Biochemist: How does a binder grip a patch where small alanines and a few greasy side chains lie among polar and charged groups? The target is a PD-(D/E)XK nuclease superfamily protein from Alphaproteobacteria, and the design is a 78-residue minibinder.

Target sequence: MDQDALEKILNAALDALYAHDQPMIVMDVNERTLCARLSAILQNFFHRHSVHAEYNRHGVYPKEIELPNGEGVLTSTRVFPDIIIHQPGHDGENILVIEVKKSTNVMPDETDLRKLEKIKEQIAYCYAVFLRLSAGEGAARANVRMVWV

Starting binder: GEKLSKALKFFDEKGAKKFPPSFLANFYSFIYSLADSGNEESAVRTIVAILLVFNNADDDDDDDFDDDDFDDLLALLS

In silico complex, binder last:
Amino acid sequence: MDQDALEKILNAALDALYAHDQPMIVMDVNERTLCARLSAILQNFFHRHSVHAEYNRHGVYPKEIELPNGEGVLTSTRVFPDIIIHQPGHDGENILVIEVKKSTNVMPDETDLRKLEKIKEQIAYCYAVFLRLSAGEGAARANVRMVWV
Amino acid sequence: GEKLSKALKFFDEKGAKKFPPSFLANFYSFIYSLADSGNEESAVRTIVAILLVFNNADDDDDDDFDDDDFDDLLALLS
């Protein structure tokens, strides 16, 4: 499965999210709720892979990566990807890591893009994507931004 | 609607064989949920997306997808 296939799936899942969950999105519900809904929708496209929201927060073995701190020193840091898609099992493939922010969250994209770059490299995900979901008053599917790392 | 009925018929006849029964039960439930909420266009796009993605699976015993099948799938998105 390549990036074009994953992008087709993700666009269809986003279409369904905004079609089915529009009232909740307009109410600006928290990112955790949107991630849970999106991950449940994404699972409908995968029969050999598992889709998880907040995996490391609820998993037995937290994943860690090395990130520079404010002084540029690499430290081991626990990471909590918003959504992952992987094949279950010890030798399972890590296909996609997704970071999500609402348009109403003022944090800039660059922080998440750098996080995704390190996650993709150090945890060996095949693909990584950042989603800026349109939320709050005037939320629209067309305003969703998707950036592949 | 007509497009959804055509997409479902296409999936039942050519796509469903490629998926385990538990997946199919969840998938149909999801598609019908979209349709019942008035989102038939999203349901059609979902069916077409999964069929297009699955066509690139290994070339084991899949002989049901030809160039006419791809043209029919793309027409459902028009």

Structural biologist: It has to cover the nonpolar surface without stranding polar groups away from water. Here the binder's second and third helices and nearby loops face a helical stretch of the target from Ala5 to His20, and another segment from Ile41 to His47. Every gain, loss or tie we discuss is a computed estimate, as is every structure, and none is a measurement. Each round is compared with the incumbent, the best design so far.

Biochemist: What does Ile50Phe do in the binder's third helix?

Structural biologist: It is predicted to be harmful. Ile50 rests against the target's Phe45, and with phenylalanine there the complex has no reliable pose. The ring may be too bulky for the space.

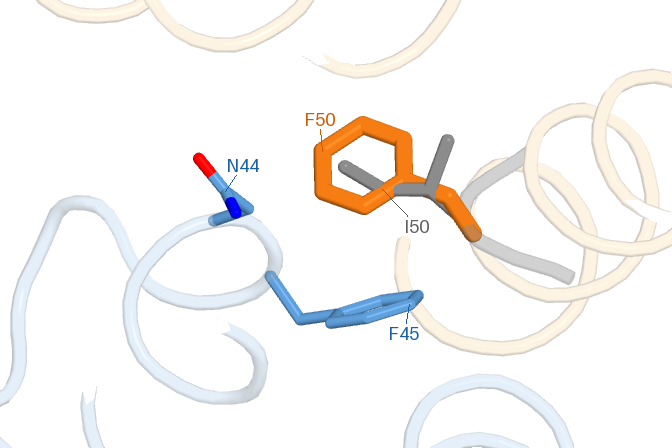
Ile50Phe near target Asn44 and Phe45, with the old side chain gray, the new one orange and target residues blue. Each close-up shows one of several predicted models, with close polar atoms joined by dashes; only those that persist from model to model count as bonds in the text.

Biochemist: And Phe19Gln, in the loop before the second helix?

Structural biologist: That comes out behind in the prediction. The binder's Phe19 lies against target His47, while the glutamine variant cannot be placed with confidence. A flexible amide is probably a poor substitute for a flat ring beside histidine.

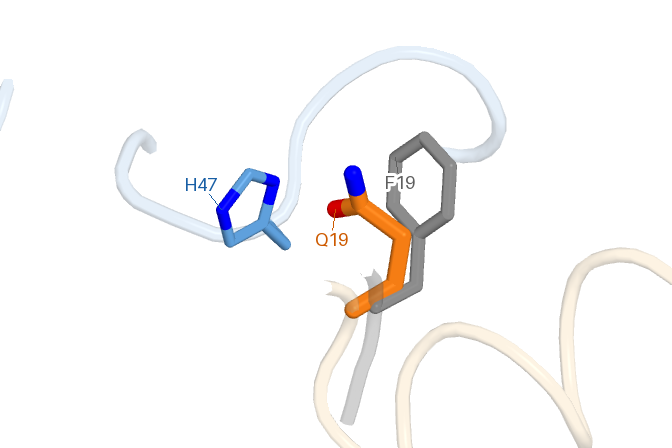
Phe19Gln beside target His47.

Biochemist: Back at binder position 50, how does Ile50Tyr fare?

Structural biologist: It too is predicted to be harmful. Isoleucine's contact with target Phe45 gives way to an uncertain pose. Tyrosine brings phenylalanine's bulk plus a hydroxyl that needs a partner, so crowding is again plausible.

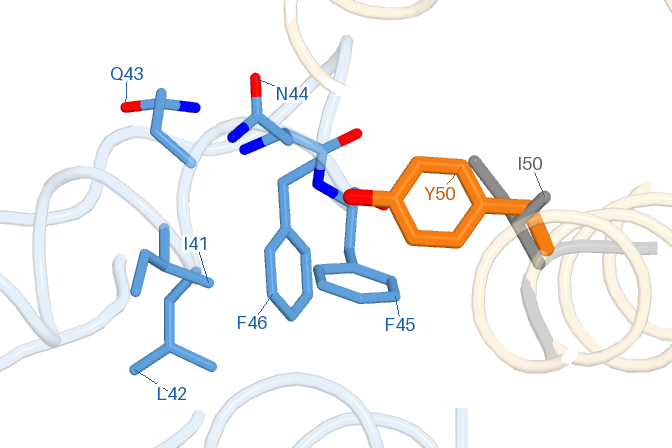
Ile50Tyr laid onto the earlier design's pose, with target residues Ile41 through Phe46.

Biochemist: What about Asn26Ser + Asn39Val + Ile50Trp?

Structural biologist: The trio falls behind in the prediction, with no dependable pose. In the incumbent, Asn26 grazes target Asn44, Asn39 touches target Ala19 and hydrogen-bonds to its backbone, and Ile50 meets Phe45. Valine's side chain cannot make that bond, and tryptophan is larger still than the other rings, but the blame cannot be apportioned.

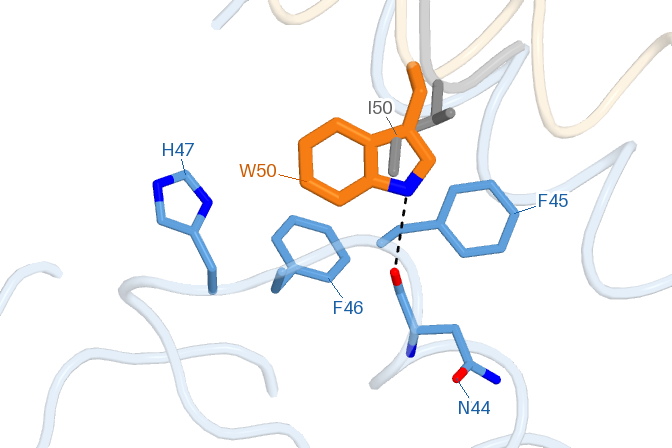
Ile50Trp with target Asn44, Phe45, Phe46 and His47.

Biochemist: How does the second helix take Phe23Met + Asn26Arg + Phe27Tyr?

Structural biologist: The combination is predicted to be harmful, and its placement is uncertain. The binder's Phe23 spans target Asn44, Phe45, Phe46 and His47, whereas Asn26 and Phe27 only brush Asn44. Losing that broad ring is the natural suspect, though no variant tests it alone.

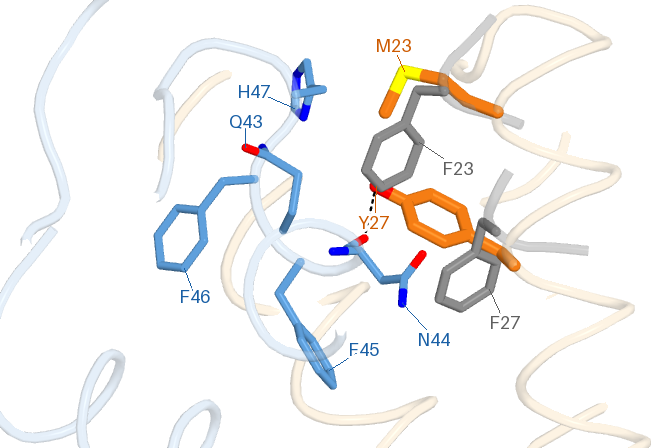
Phe23Met and Phe27Tyr near target residues Gln43 through His47.

Biochemist: And Ala49Thr, in the third helix?

Structural biologist: It comes out far ahead in the prediction and becomes the incumbent. Alanine hardly reaches target Lys8, Ala12 and Phe45. Threonine sits against all three and Ile9 as well, and the binder's Arg45 gains contact with Ala12. The small branched side chain seems to fill a gap that alanine leaves open.

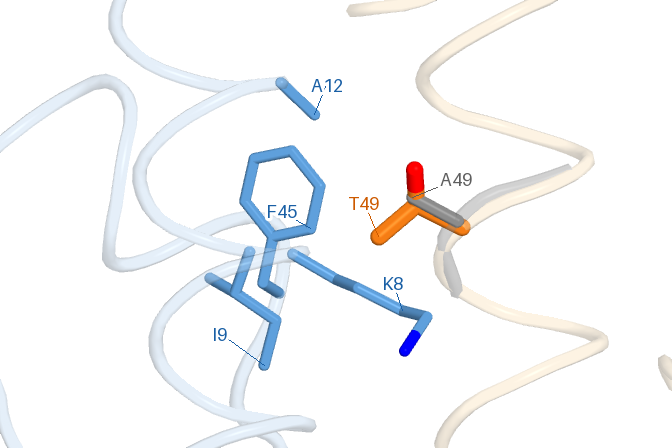
Ala49Thr among target Lys8, Ile9, Ala12 and Phe45.

Biochemist: With Thr49 in place, what comes of Phe19Glu + Phe30Trp + Phe54Leu?

Structural biologist: That set is predicted to be very harmful. In the incumbent, Phe19 meets target His47, Phe30 meets Ile41 and Asn44, and Phe54 meets Met1, Phe45 and His47. The variant has no trustworthy pose. One ring becomes a charge, one grows and one becomes aliphatic, and any of these could disturb the fit.

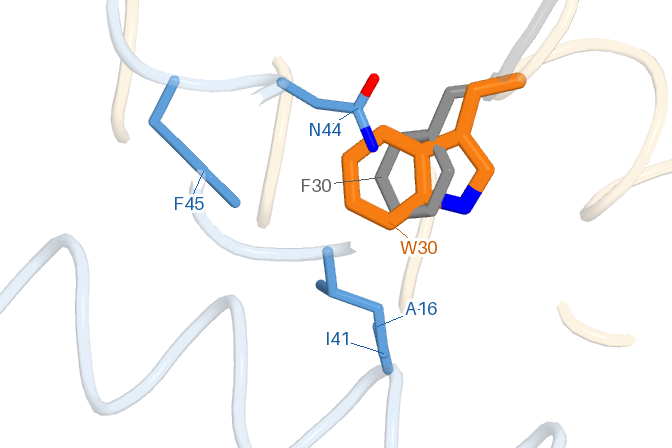
Phe30Trp laid onto the earlier design's pose, with target Ala16, Ile41, Asn44 and Phe45.

Biochemist: What happens with Phe27Pro?

Structural biologist: The prediction puts it far behind. Either residue only skims target Asn44, but the binder's Phe23 loses its contacts with Asn44, Phe45 and Phe46. Proline lacks the backbone hydrogen that a helix needs, so it probably distorts the second helix and shifts Phe23 a turn away.

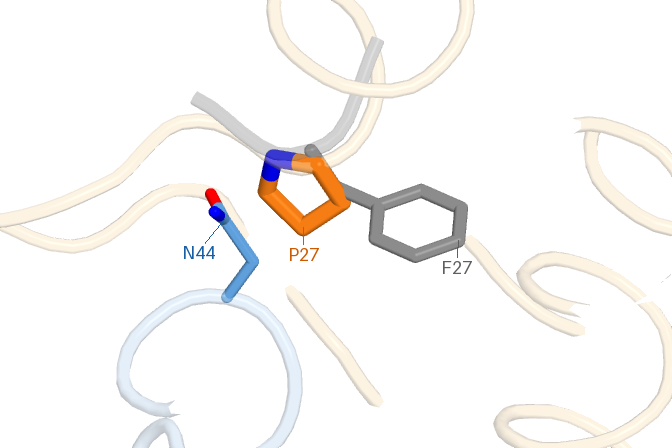
Phe27Pro near target Asn44.

Biochemist: And Phe27Leu at the same position?

Structural biologist: That is predicted to be helpful, and Leu27 is carried forward. It makes the same glancing contact with target Asn44, so the contacts don't explain the gain. Leucine favors helices and may support this one better than phenylalanine or proline, but that is an inference.

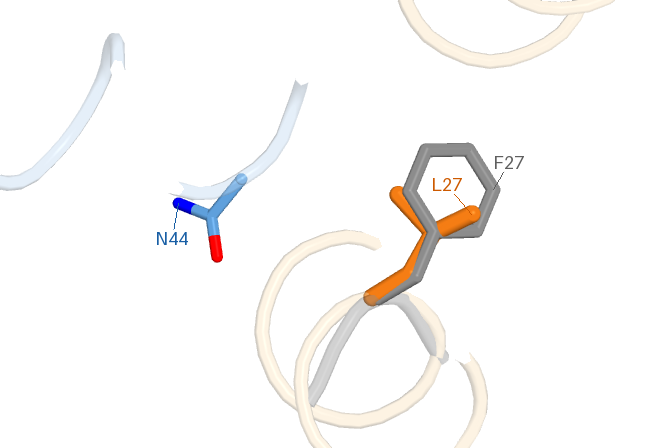
Phe27Leu near target Asn44.

Biochemist: One turn along, what does Phe30Ser do?

Structural biologist: It lands far behind in the prediction. The binder's Phe30 covers target Ile41 and Asn44, and with serine no convincing pose emerges. A small polar group presumably leaves that surface bare. Since this mutation comes alone, it shows how much the modelled complex depends on this position.

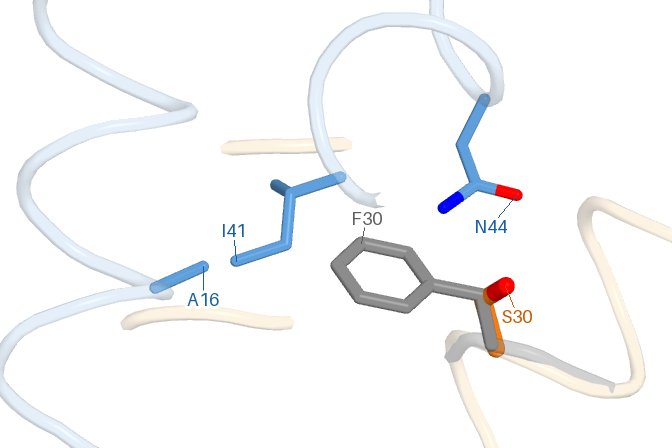
Phe30Ser laid onto the earlier design's pose, with target Ala16, Ile41 and Asn44.

Biochemist: How about Asn39Arg, in the loop between the second and third helices?

Structural biologist: It is predicted to be harmful. Arginine still touches target Ala19 but lacks asparagine's hydrogen bond to that residue's backbone. A short amide may suit this spot better than a long charged chain.

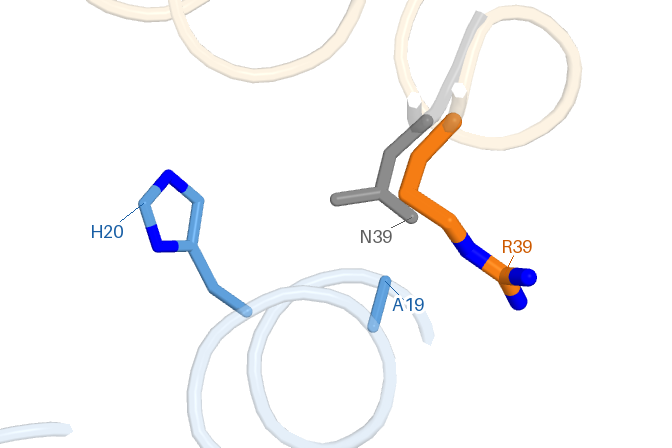
Asn39Arg near target Ala19 and His20.

Biochemist: Where does Ser42Val + Thr46Ser + Phe70Val end up?

Structural biologist: It comes out ahead in the prediction, and all three mutations join the incumbent. Ser42 only grazes target Ala12, Asp15, Ala16 and Ala19, whereas Val42 settles against Asp15 and Ala16. Ser46 keeps threonine's contact with target Phe45, and position 70, in the fourth helix, has no steady target contact either way. The binder's Phe30 also gains Ala16 and Phe45, while Arg45 loses Ala12 and Thr49 loses Phe45. Valine's extra nonpolar surface is an appealing explanation, but the credit belongs to the group.

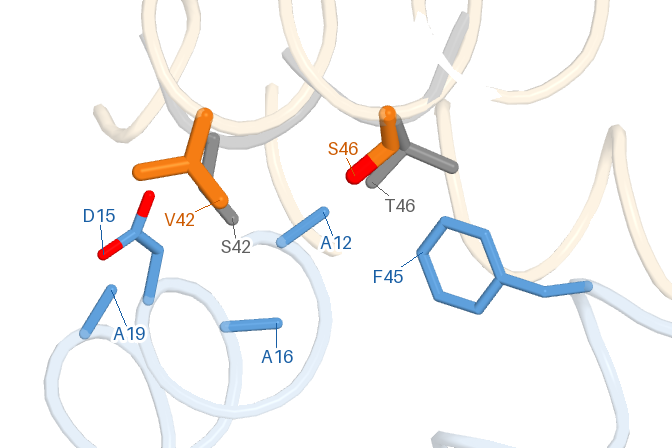
Ser42Val and Thr46Ser with target Ala12, Asp15, Ala16, Ala19 and Phe45.

Biochemist: What do you make of Ile47Ala + Asn56Glu + Phe65Leu?

Structural biologist: Together they are predicted to be harmful. None of these binder positions holds a steady contact with the target before or after, so the interface offers no explanation. Shrinking two hydrophobic side chains might loosen the binder's own fold.

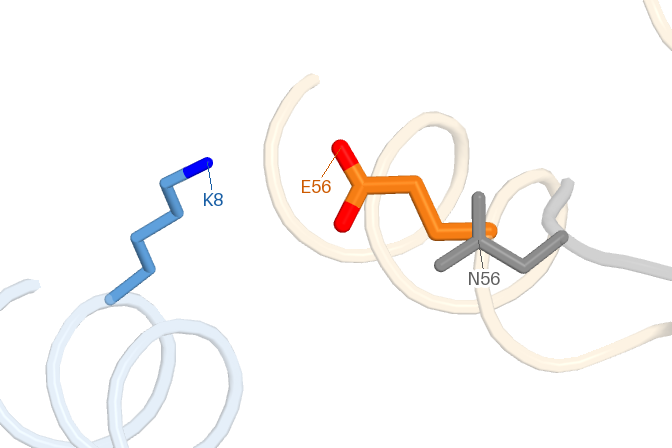
Asn56Glu near target Lys8.

Biochemist: And Lys9Arg, in the binder's first helix?

Structural biologist: It is predicted to be harmless, about level with the incumbent, and is not kept. The charge is preserved, and neither side chain engages the target steadily. A salt bridge appears between binder Asp59 and target Arg48, without a matching overall gain.

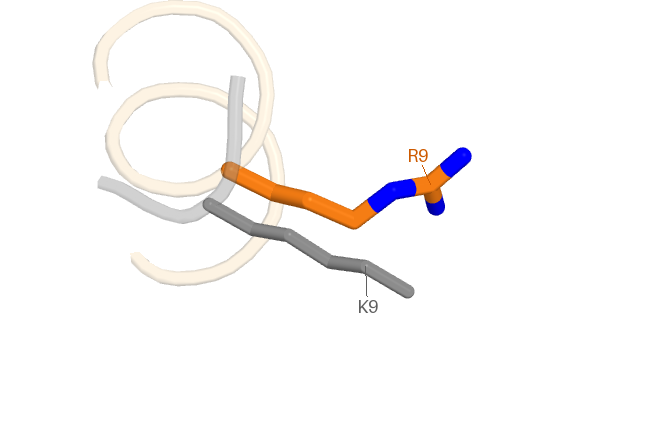
Lys9Arg, with no target residue close enough to be drawn.

Biochemist: What about Ser78Gln, at the binder's C terminus?

Structural biologist: The prediction is essentially a tie, so Ser78 stays. Neither residue makes lasting contact with the target, and one neutral polar group probably serves as well as another there.

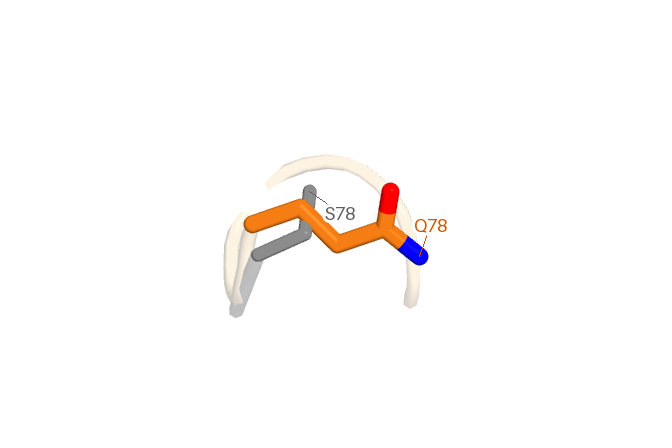
Ser78Gln, with no target residue near enough to be shown.

Biochemist: How does Phe19Ile compare?

Structural biologist: It comes out behind in the prediction. Isoleucine loses the ring's contact with target His47, and other contacts shift. The binder's Phe23 trades Phe45 for Gln43, Thr49 trades Lys8 for Phe45, Leu27 settles onto Asn44, and Val53 loses Ala5. With glutamine also behind, this suggests that the flat ring matters and hydrophobicity alone is not enough.

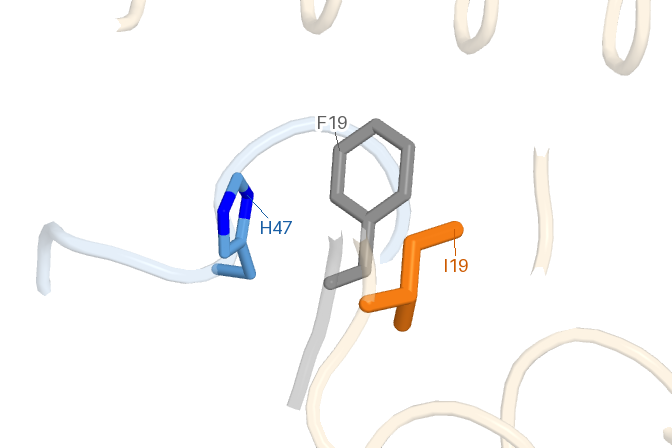
Phe19Ile beside target His47.

Biochemist: Which design is best overall?

Structural biologist: The one carrying Phe27Leu + Ser42Val + Thr46Ser + Ala49Thr + Phe70Val. It comes out far ahead of the start in the prediction, and its interface is modelled with confidence.

Final binder: GEKLSKALKFFDEKGAKKFPPSFLANLYSFIYSLADSGNEEVAVRSIVTILLVFNNADDDDDDDFDDDDVDDLLALLS

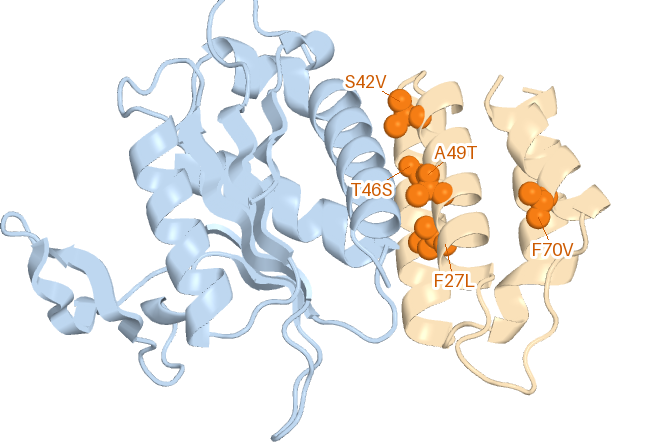
The whole final complex, with the target pale blue, the binder pale orange and the side chains that differ from the start as orange spheres.

Biochemist: So what does this target want from a binder?

Structural biologist: The predictions favor phenylalanines around the target's Ile41 to His47 segment. Binder Phe19 lies on His47 alongside Pro20, Phe23 spans Asn44 to His47, and Phe30 bridges Ile41, Asn44 and Phe45 to Ala16. Phe54 covers Met1, Ile9, Phe45 and His47. Of these rings, only Phe19 and Phe30 are tested singly.

Along the third helix they favor compact side chains: Thr49 against target Lys8, Ile9 and Ala12, Ile50 against Phe45, and Val53 against Ala5 and Ile9. Val42 and Ser46 fit this pattern, though their support comes as part of a group. Leucine is preferred at binder position 27 and asparagine at 39, although Asn39's hydrogen bond to Ala19 is not retained in the final model. Binder Leu34 covers target Ala16, Ser33 hydrogen-bonds to His20, and Arg45 forms a salt bridge with Asp15, all untested by mutation.

The predictions argue against aromatic rings at binder position 50, giving up the ring at 19 or 30, arginine at 39 and proline at 27. They also suggest caution in trimming hydrophobic residues away from the interface, since those may hold the binder in shape.